# Fitting a nanobody to the helical face of a bacterial stress protein

A surface that mixes nonpolar side chains with charged and polar ones poses a chemical problem: a binder must cover the greasy parts without stripping water from charges that then have no partner. The target here, a stress protein from a Gammaproteobacteria bacterium, presents such a surface across helices and a neighboring strand. The binder is a 122-residue nanobody. All structures and binding effects are computed, and none is measured.

Target sequence: MLKHVVMIKYKPDTSEAHIQRFVQQARDMFGQIPELLEIEVGRDVVEESRSWHVVLLTRFDDAPALRRYQGHPVHEALMVFNGPFVESVAVVDYPLPDYGRAD

Starting nanobody: QVQLVESGGGLVQPGGSLRLSCAASGFTVNRYLIGWYRQAPGKQRELVARFVNEFFISYADSVKGRFTISGDNAKNTVYLQMNSLKPEDTAVYYCNAYRLGLGRGLEEENYWGQGTQVTVSS

In silico complex, binder last:
């Protein structure tokens, strides 16, 4: 199992409506992309100077499944929609330990 | 009027480098999925690289580590830097701009450039 975690920092002039639309469209990928086994999309509410704006927590069978998800037309359309508003992206991909997940 | 214009092709020796440019007019490249494709004689057109922005880029396995795609929004241009060129990279290279609308009304925009020839020969 592979966990794919994405954090997004938006440009200062990004509208609330855009961010809300992205969050909803990201959640709606679930059920449209077979490789996407789990998705959680969160918005920051603490708003510190180090805070970014949105996080996606996703799960896949393996790295090849993640690559198929990234190339899926639904995911690509979302990336095109979001791209002009993004200032920064950070990503961490890590394997899920069997004993850690089972517990 | 919508146009994509490729440039930067030419003749180069194996191991050499070229930089291709894809300049757009009539639309803004950062609102599209940009692709570089190539077609060698007698073969089907194949994907080389995809670009949305510096955070969403992918490459064909055959060019990974040798080719780099990048964008310059101020010039409305996408580049393909091709290093360590091989004879099998010989092809016409095409730029593509693609956008699929979100939601139910599947509005699709798909634009192609004229192509630029790359020849790698000893």
């Amino acid at each position: 199992m592979l966990k794919h975690v994405v954090m997004i920092k938006y440009k200062p002039d990004t509208s609330e409506a855009h961010i809300q639309r992205f969050v909803q469209q990201a959640r709606d990928m679930f059920g449209q992309i077979p490789e996407l086994l789990e998705i959680e999309v969160g918005r920051d509410v603490v708003e510190e100077s180090r805070s970014w704006h949105v996080v996606l927590l996703t799960r896949f069978d393996d790295a090849p499944a993640l690559r198929r998800y990234q190339g899926h037309p639904v995911h690509e359309a979302l990336m095109v929609f979001n791209g002009p508003f993004v200032e920064s992206v950070a990503v961490v991909d890590y394997p899920l330990p069997d004993y850690g997940r089972a517990d | 009027q919508v146009q994509l214009v490729e440039s930067g092709g030419g003749l180069v020796q194996p191991g050499g480098s070229l930089r291709l440019s894809c300049a757009a007019s009539g639309f803004t490249v950062n609102r599209y999925l940009i692709g570089w494709y190539r077609q060698a004689p007698g073969k089907q057109r194949e994907l080389v690289a995809r670009f949305v922005n510096e955070f969403f880029i992918s490459y064909a396995d055959s060019v990974k580590g040798r080719f780099t795609i990048s964008g310059d929004n101020a010039k409305n241009t996408v580049y393909l830097q091709m290093n360590s060129l091989k004879p099998e990279d010989t092809a016409v290279y095409y730029c593509n701009a693609y956008r699929l609308g979100l939601g139910r009304g599947l509005e699709e925009e798909n634009y192609w450039g004229q192509g630029t020839q790359v020849t790698v020969s000893s």

Numbering runs sequentially along each chain and follows no antibody scheme.

## CDR2 and the helix around target Met79

The first variant carries V52L in CDR2, where Val52 rests against target Met79 and Val80. Against the starting design, it likely loses on binding. No reliable bound arrangement emerges, so the cause is uncertain, though leucine's extra carbon may fit poorly in these surroundings. Val52 stays.

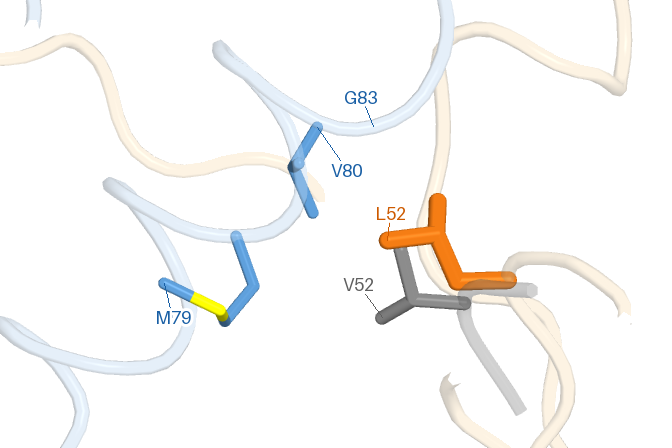
V52L beside target Met79, Val80 and Gly83, with the old side chain gray, the new one orange and target residues blue. In every panel, a dashed line is a polar contact in that particular model; the description keeps to bonds found in a majority of the models.

Next, V52W changes the same valine, along with N53Y and F56K. Binder Asn53 grazes target Gly83, while Phe56 lies against target Gln70, His75, Glu76 and Met79. The variant shows greatly reduced predicted binding and is dropped. It cannot be placed with confidence; crowding by tryptophan and loss of the phenyl ring are both plausible causes.

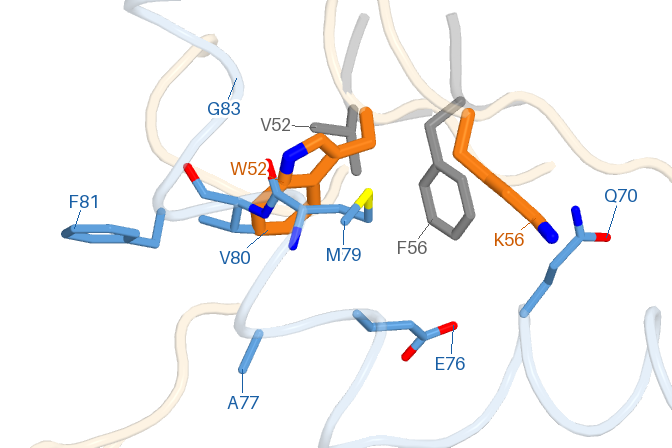
V52W and F56K, overlaid on the earlier pose, near target Gln70, Glu76, Met79 and Val80.

V52F puts a ring in place of the valine facing target Met79 and Val80, and L100R replaces a CDR3 leucine that brushes target Ala77. With both, the binder is expected to bind far less tightly than the start. Its position is unresolved, so added bulk cannot be separated from added charge.

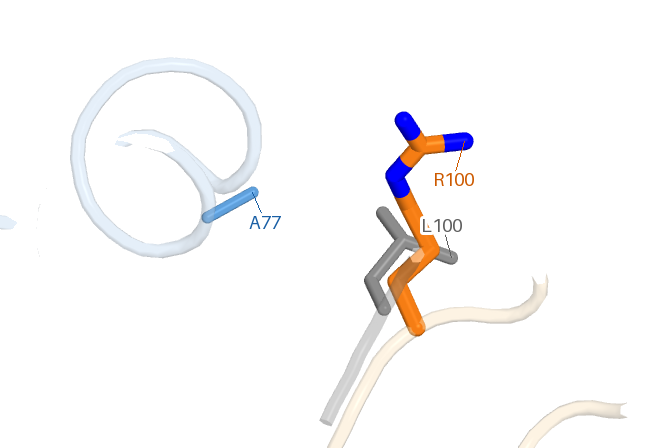
L100R, overlaid on the earlier pose, beside target Ala77.

R50T, F55V and F56K all fall in CDR2. Arg50 forms a salt bridge with target Glu76, Phe55 covers target Val86 through Val89, and Phe56 meets the patch around target His75. Together they are expected to lower affinity sharply, and none is kept. No dependable complex results, perhaps because a charge pair and two aromatic surfaces disappear at once.

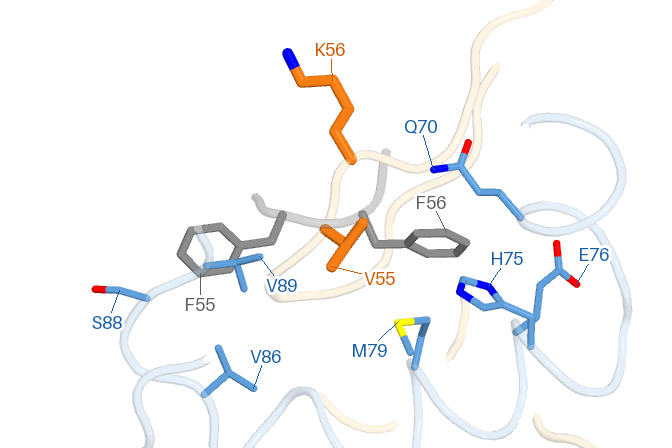
F56K and F55V, overlaid on the earlier pose, near target Gln70, His75, Met79, Val86 and Val89.

## The loops around target Val80 and Phe81

Y32T replaces a CDR1 tyrosine that skims target Val80, and L102Q a CDR3 leucine seated on target Ala77 and Phe81. The pair leaves the nanobody a much weaker predicted binder than the start. Its contacts are uncertain, but a polar amide would plausibly suit that nonpolar patch poorly.

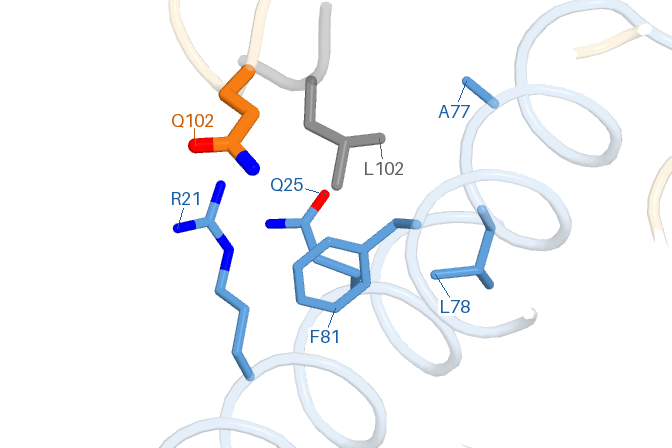
L102Q, overlaid on the earlier pose, near target Gln25, Ala77 and Phe81.

Another variant combines R31H, N53M and L102T. Binder Arg31 leans on target Pro84, Asn53 lies at the edge of target Gly83, and Leu102 covers target Ala77 and Phe81. Computed affinity would seem to end up far lower, so the start stands. Without a trustworthy placement, threonine's smaller nonpolar surface is only one candidate cause.

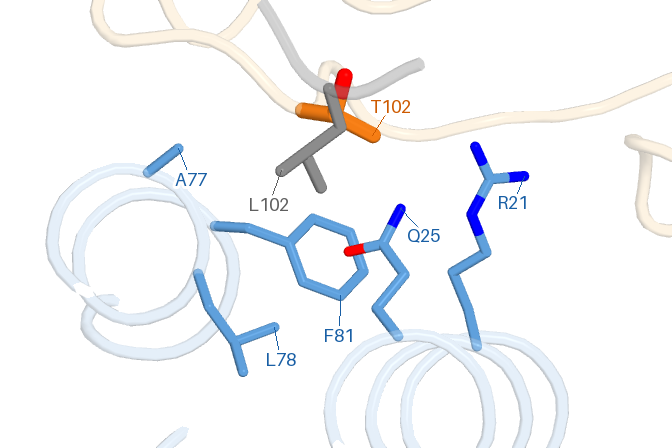
L102T near target Gln25, Ala77, Leu78 and Phe81.

Y32H and R99L alter two neighbors of target Val80, which binder Tyr32 touches lightly and Arg99 of CDR3 more fully. Against the best design so far, still the original, they likely lose heavily on binding. The modelled complex is too uncertain to explain why.

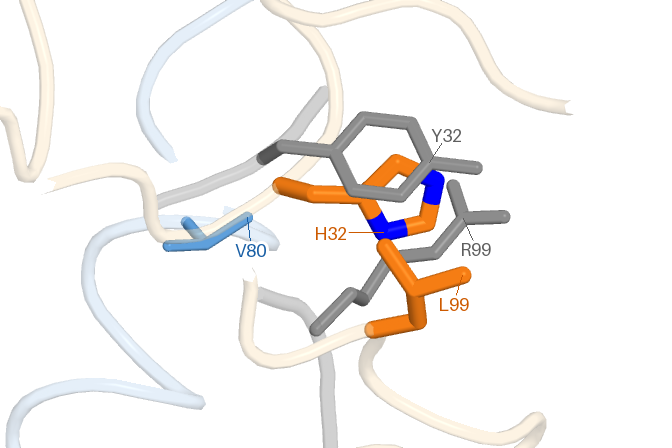
Y32H and R99L around target Val80.

Within CDR3, L100F enlarges the leucine that brushes target Ala77, while L106G and E108T replace residues with no lasting target contact. This variant shows much reduced binding in the prediction and is set aside. There is no credible arrangement to inspect, and either the new ring or a changed loop shape could be responsible.

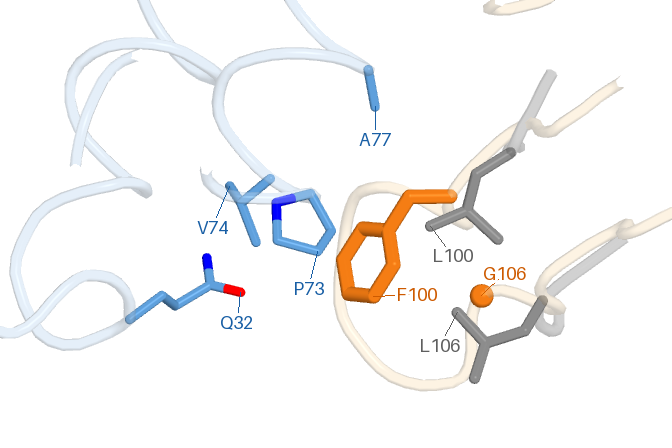
L100F and L106G, with target Gln32, Pro73, Val74 and Ala77.

L33A, V52L and L102I span all three loops. Binder Leu33 just reaches target Glu76 and Val80, Val52 sits on target Met79 and Val80, and Leu102 on target Ala77 and Phe81. With these replacements, the binder is expected to bind more tightly, and all three are carried forward.

Ala33 only grazes target Val80, while Leu52 adds target Glu76 to that position's contacts and Ile102 adds target Gln25. Binder Asn53 now hydrogen bonds to the backbone of target Met79 and settles on Gly83, and binder Arg50 packs against target Glu76. In exchange, binder Arg31, Phe56 and Arg99 give up packing with target Pro84, Glu76 and Val80, respectively. Since V52L alone is unfavorable, context seems to matter. Trimming residue 33 may make room for leucine, although L102I could also supply the gain.

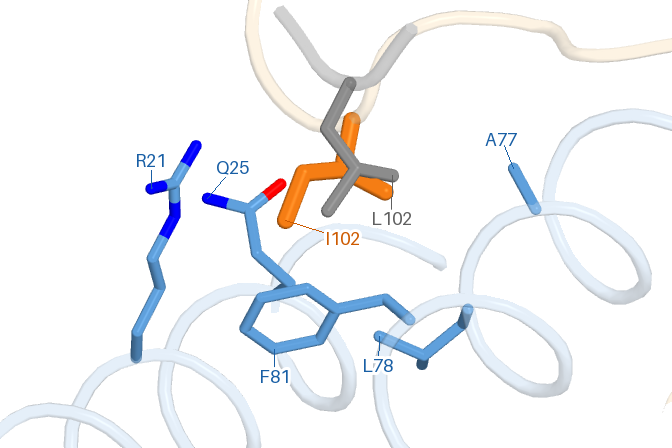
L102I near target Gln25, Ala77 and Phe81.

## CDR3 and the aromatic contacts

Y98W and G103D both lie in CDR3. Tyr98 scarcely reaches target Pro73, and Gly103 hydrogen bonds through its backbone to target Gln25. The pair is expected to raise affinity and joins the best design so far. Trp98 spreads across target Pro73, Glu76 and Ala77, and Asp103 forms a salt bridge with target Arg21. A broader ring and a matched charge could each help, apparently outweighing lost packing of binder Arg50 on target Glu76 and binder Leu100 on target Val74.

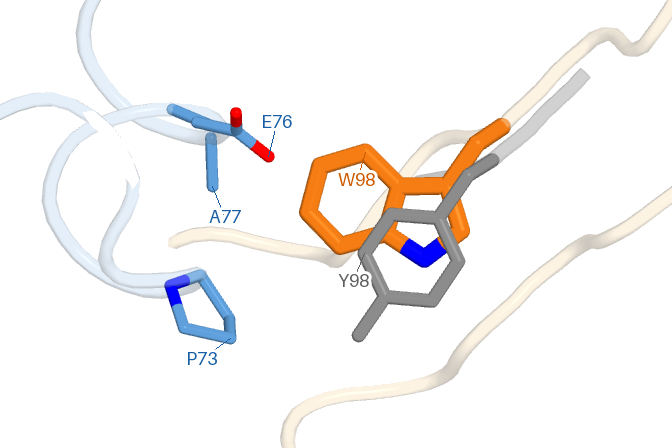
Y98W against target Pro73, Glu76 and Ala77.

The next variant carries I34V, F56Y and W98K. Ile34 in CDR1 has no regular target partner, Phe56 lies on target Gln70, His75 and Met79, and Trp98 covers the patch around target Pro73. These replacements leave a far weaker binder by prediction and are discarded. Tyr56 keeps its packing and adds a hydrogen bond to target Gln70, but neither Val34 nor Lys98 holds a target contact. Losing the indole is the likeliest cost, though it is not isolated here.

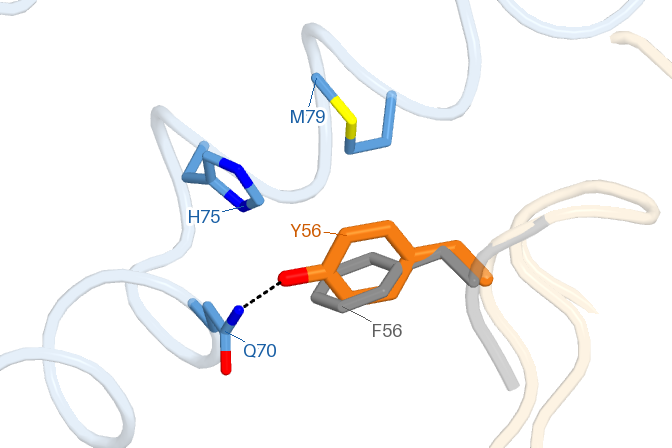
F56Y beside target Gln70, His75 and Met79.

F55Y adds a hydroxyl to the ring lying along target Val86 through Val89, and I102V shortens a side chain that now touches target Arg21, Gln25, Ala77 and Phe81. It would seem that predicted affinity is lower, and neither is kept. Tyr55 hydrogen bonds to the backbone of target Glu87 but no longer packs against it or Val86. Val102 makes a backbone hydrogen bond to target Gln25 but loses target Arg21. The hydrogen bonds, which compete with water, may not repay the lost packing.

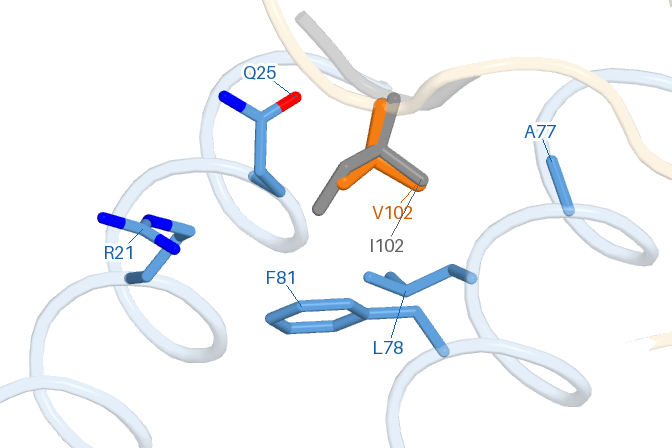
I102V near target Arg21, Gln25, Ala77 and Phe81.

L106G now comes alone, removing a CDR3 side chain that has no stable contact with the target. Against the best design so far, it likely wins on binding and is retained. Gly106 makes no steady contact either, but binder Arg104 now rests on target Gln32. Glycine's flexibility may let the loop settle differently. Its earlier appearance in a losing variant was a poor guide to its effect here.

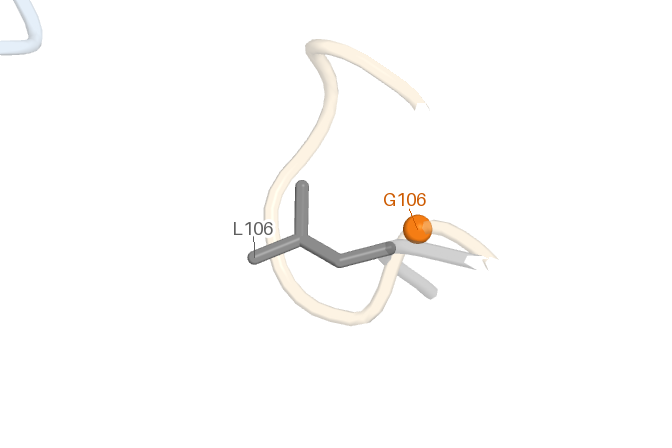
L106G, with no target residue close enough to be drawn.

## Contacts around target Glu76 and Ala77

Y32W, R50Y and L52K replace, respectively, the tyrosine skimming target Val80, the arginine paired with target Glu76, and the leucine on target Glu76, Met79 and Val80. The variant shows severely reduced computed binding and is dropped. No convincing complex is found. Removing the salt bridge and bringing a charge to a largely nonpolar patch are both reasonable suspects.

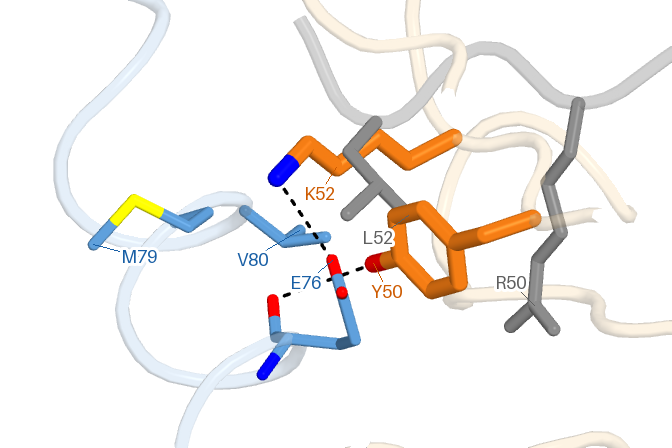
L52K and R50Y near target Glu76, Met79 and Val80.

N30W, F56N and I102W come together. Asn30 in CDR1 lightly touches target Val80 and Pro84, Phe56 covers target Gln70, His75 and Met79, and Ile102 spans target Arg21, Gln25, Ala77 and Phe81. With these, the binder is expected to bind much less tightly, so none is adopted. Trp30 finds no steady partner, Asn56 retains only target Met79, and Trp102 loses target Arg21 and Phe81. The binder's Asp103 salt bridge and Arg104 contact also vanish, suggesting that the large ring displaces CDR3.

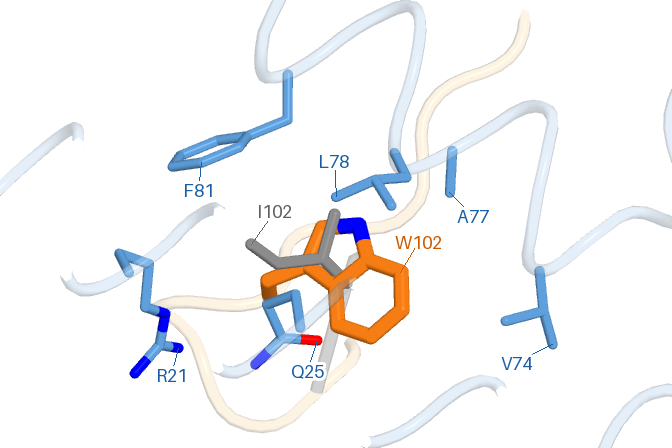
I102W near target Arg21, Gln25, Ala77 and Phe81.

W98Y restores the original tyrosine where Trp98 covers target Pro73, Glu76 and Ala77. It is expected to lower affinity, so tryptophan stays. Tyr98 merely grazes target Pro73, and binder Leu100 loses its packing on target Ala77, although binder Arg50 regains packing on target Glu76. This single replacement isolates a benefit of Trp98, probably its wider coverage of the helix.

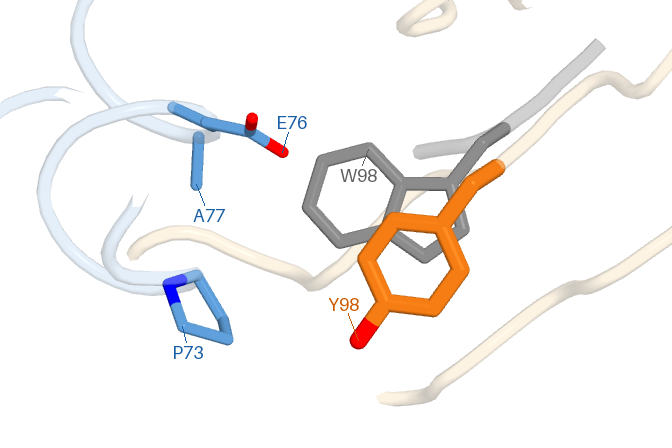
W98Y beside target Pro73, Glu76 and Ala77.

N53M, F56E and I102T replace the asparagine bonded to the backbone of target Met79, the ring beside target His75, and the isoleucine reaching from target Arg21 to Phe81. They leave the nanobody a far weaker predicted binder and are not kept. Its placement is unreliable, but losing a hydrogen bond and nonpolar surface, while adding an acid near target Glu76, could all contribute.

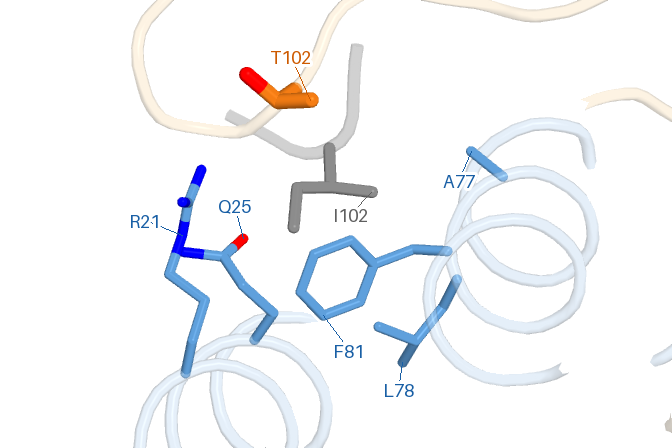
I102T, overlaid on the earlier pose, near target Arg21, Gln25, Ala77 and Phe81.

## The whole interface

The best design overall carries L33A, V52L, Y98W, L102I, G103D and L106G. It is predicted to bind far better than the start, with moderate confidence in the modelled interface.

Final nanobody: QVQLVESGGGLVQPGGSLRLSCAASGFTVNRYAIGWYRQAPGKQRELVARFLNEFFISYADSVKGRFTISGDNAKNTVYLQMNSLKPEDTAVYYCNAWRLGIDRGGEEENYWGQGTQVTVSS

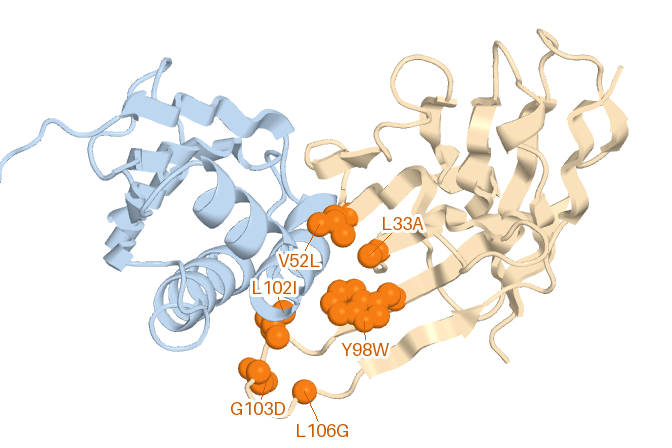
The final complex, with the target pale blue, the binder pale orange and side chains that differ from the start as orange spheres.

The predictions favor an interface carried by CDR2 and CDR3. In CDR2, that means phenylalanine at 55 along the target strand and at 56 beside target His75, with Asn53 bonding to the target backbone. Leucine at 52 suits target Met79 and Val80, though it is favored only in the company of Ala33 and Ile102. In CDR3, the clearest preferences are broad Trp98 over target Pro73 and Ala77 and flexible Gly106, each tested alone. Medium-sized, nonpolar Ile102 covers target Phe81, while binder Arg50 and Asp103 supply opposite charges for target Glu76 and Arg21.

The predictions disfavor variants with aromatic or charged residues at 52, nonaromatic polar residues at 56, or smaller, polar or very bulky residues at 102. Those warnings come from combined replacements and are less certain individually. Trading fitted packing for an extra hydrogen bond also appears unfavorable on this surface.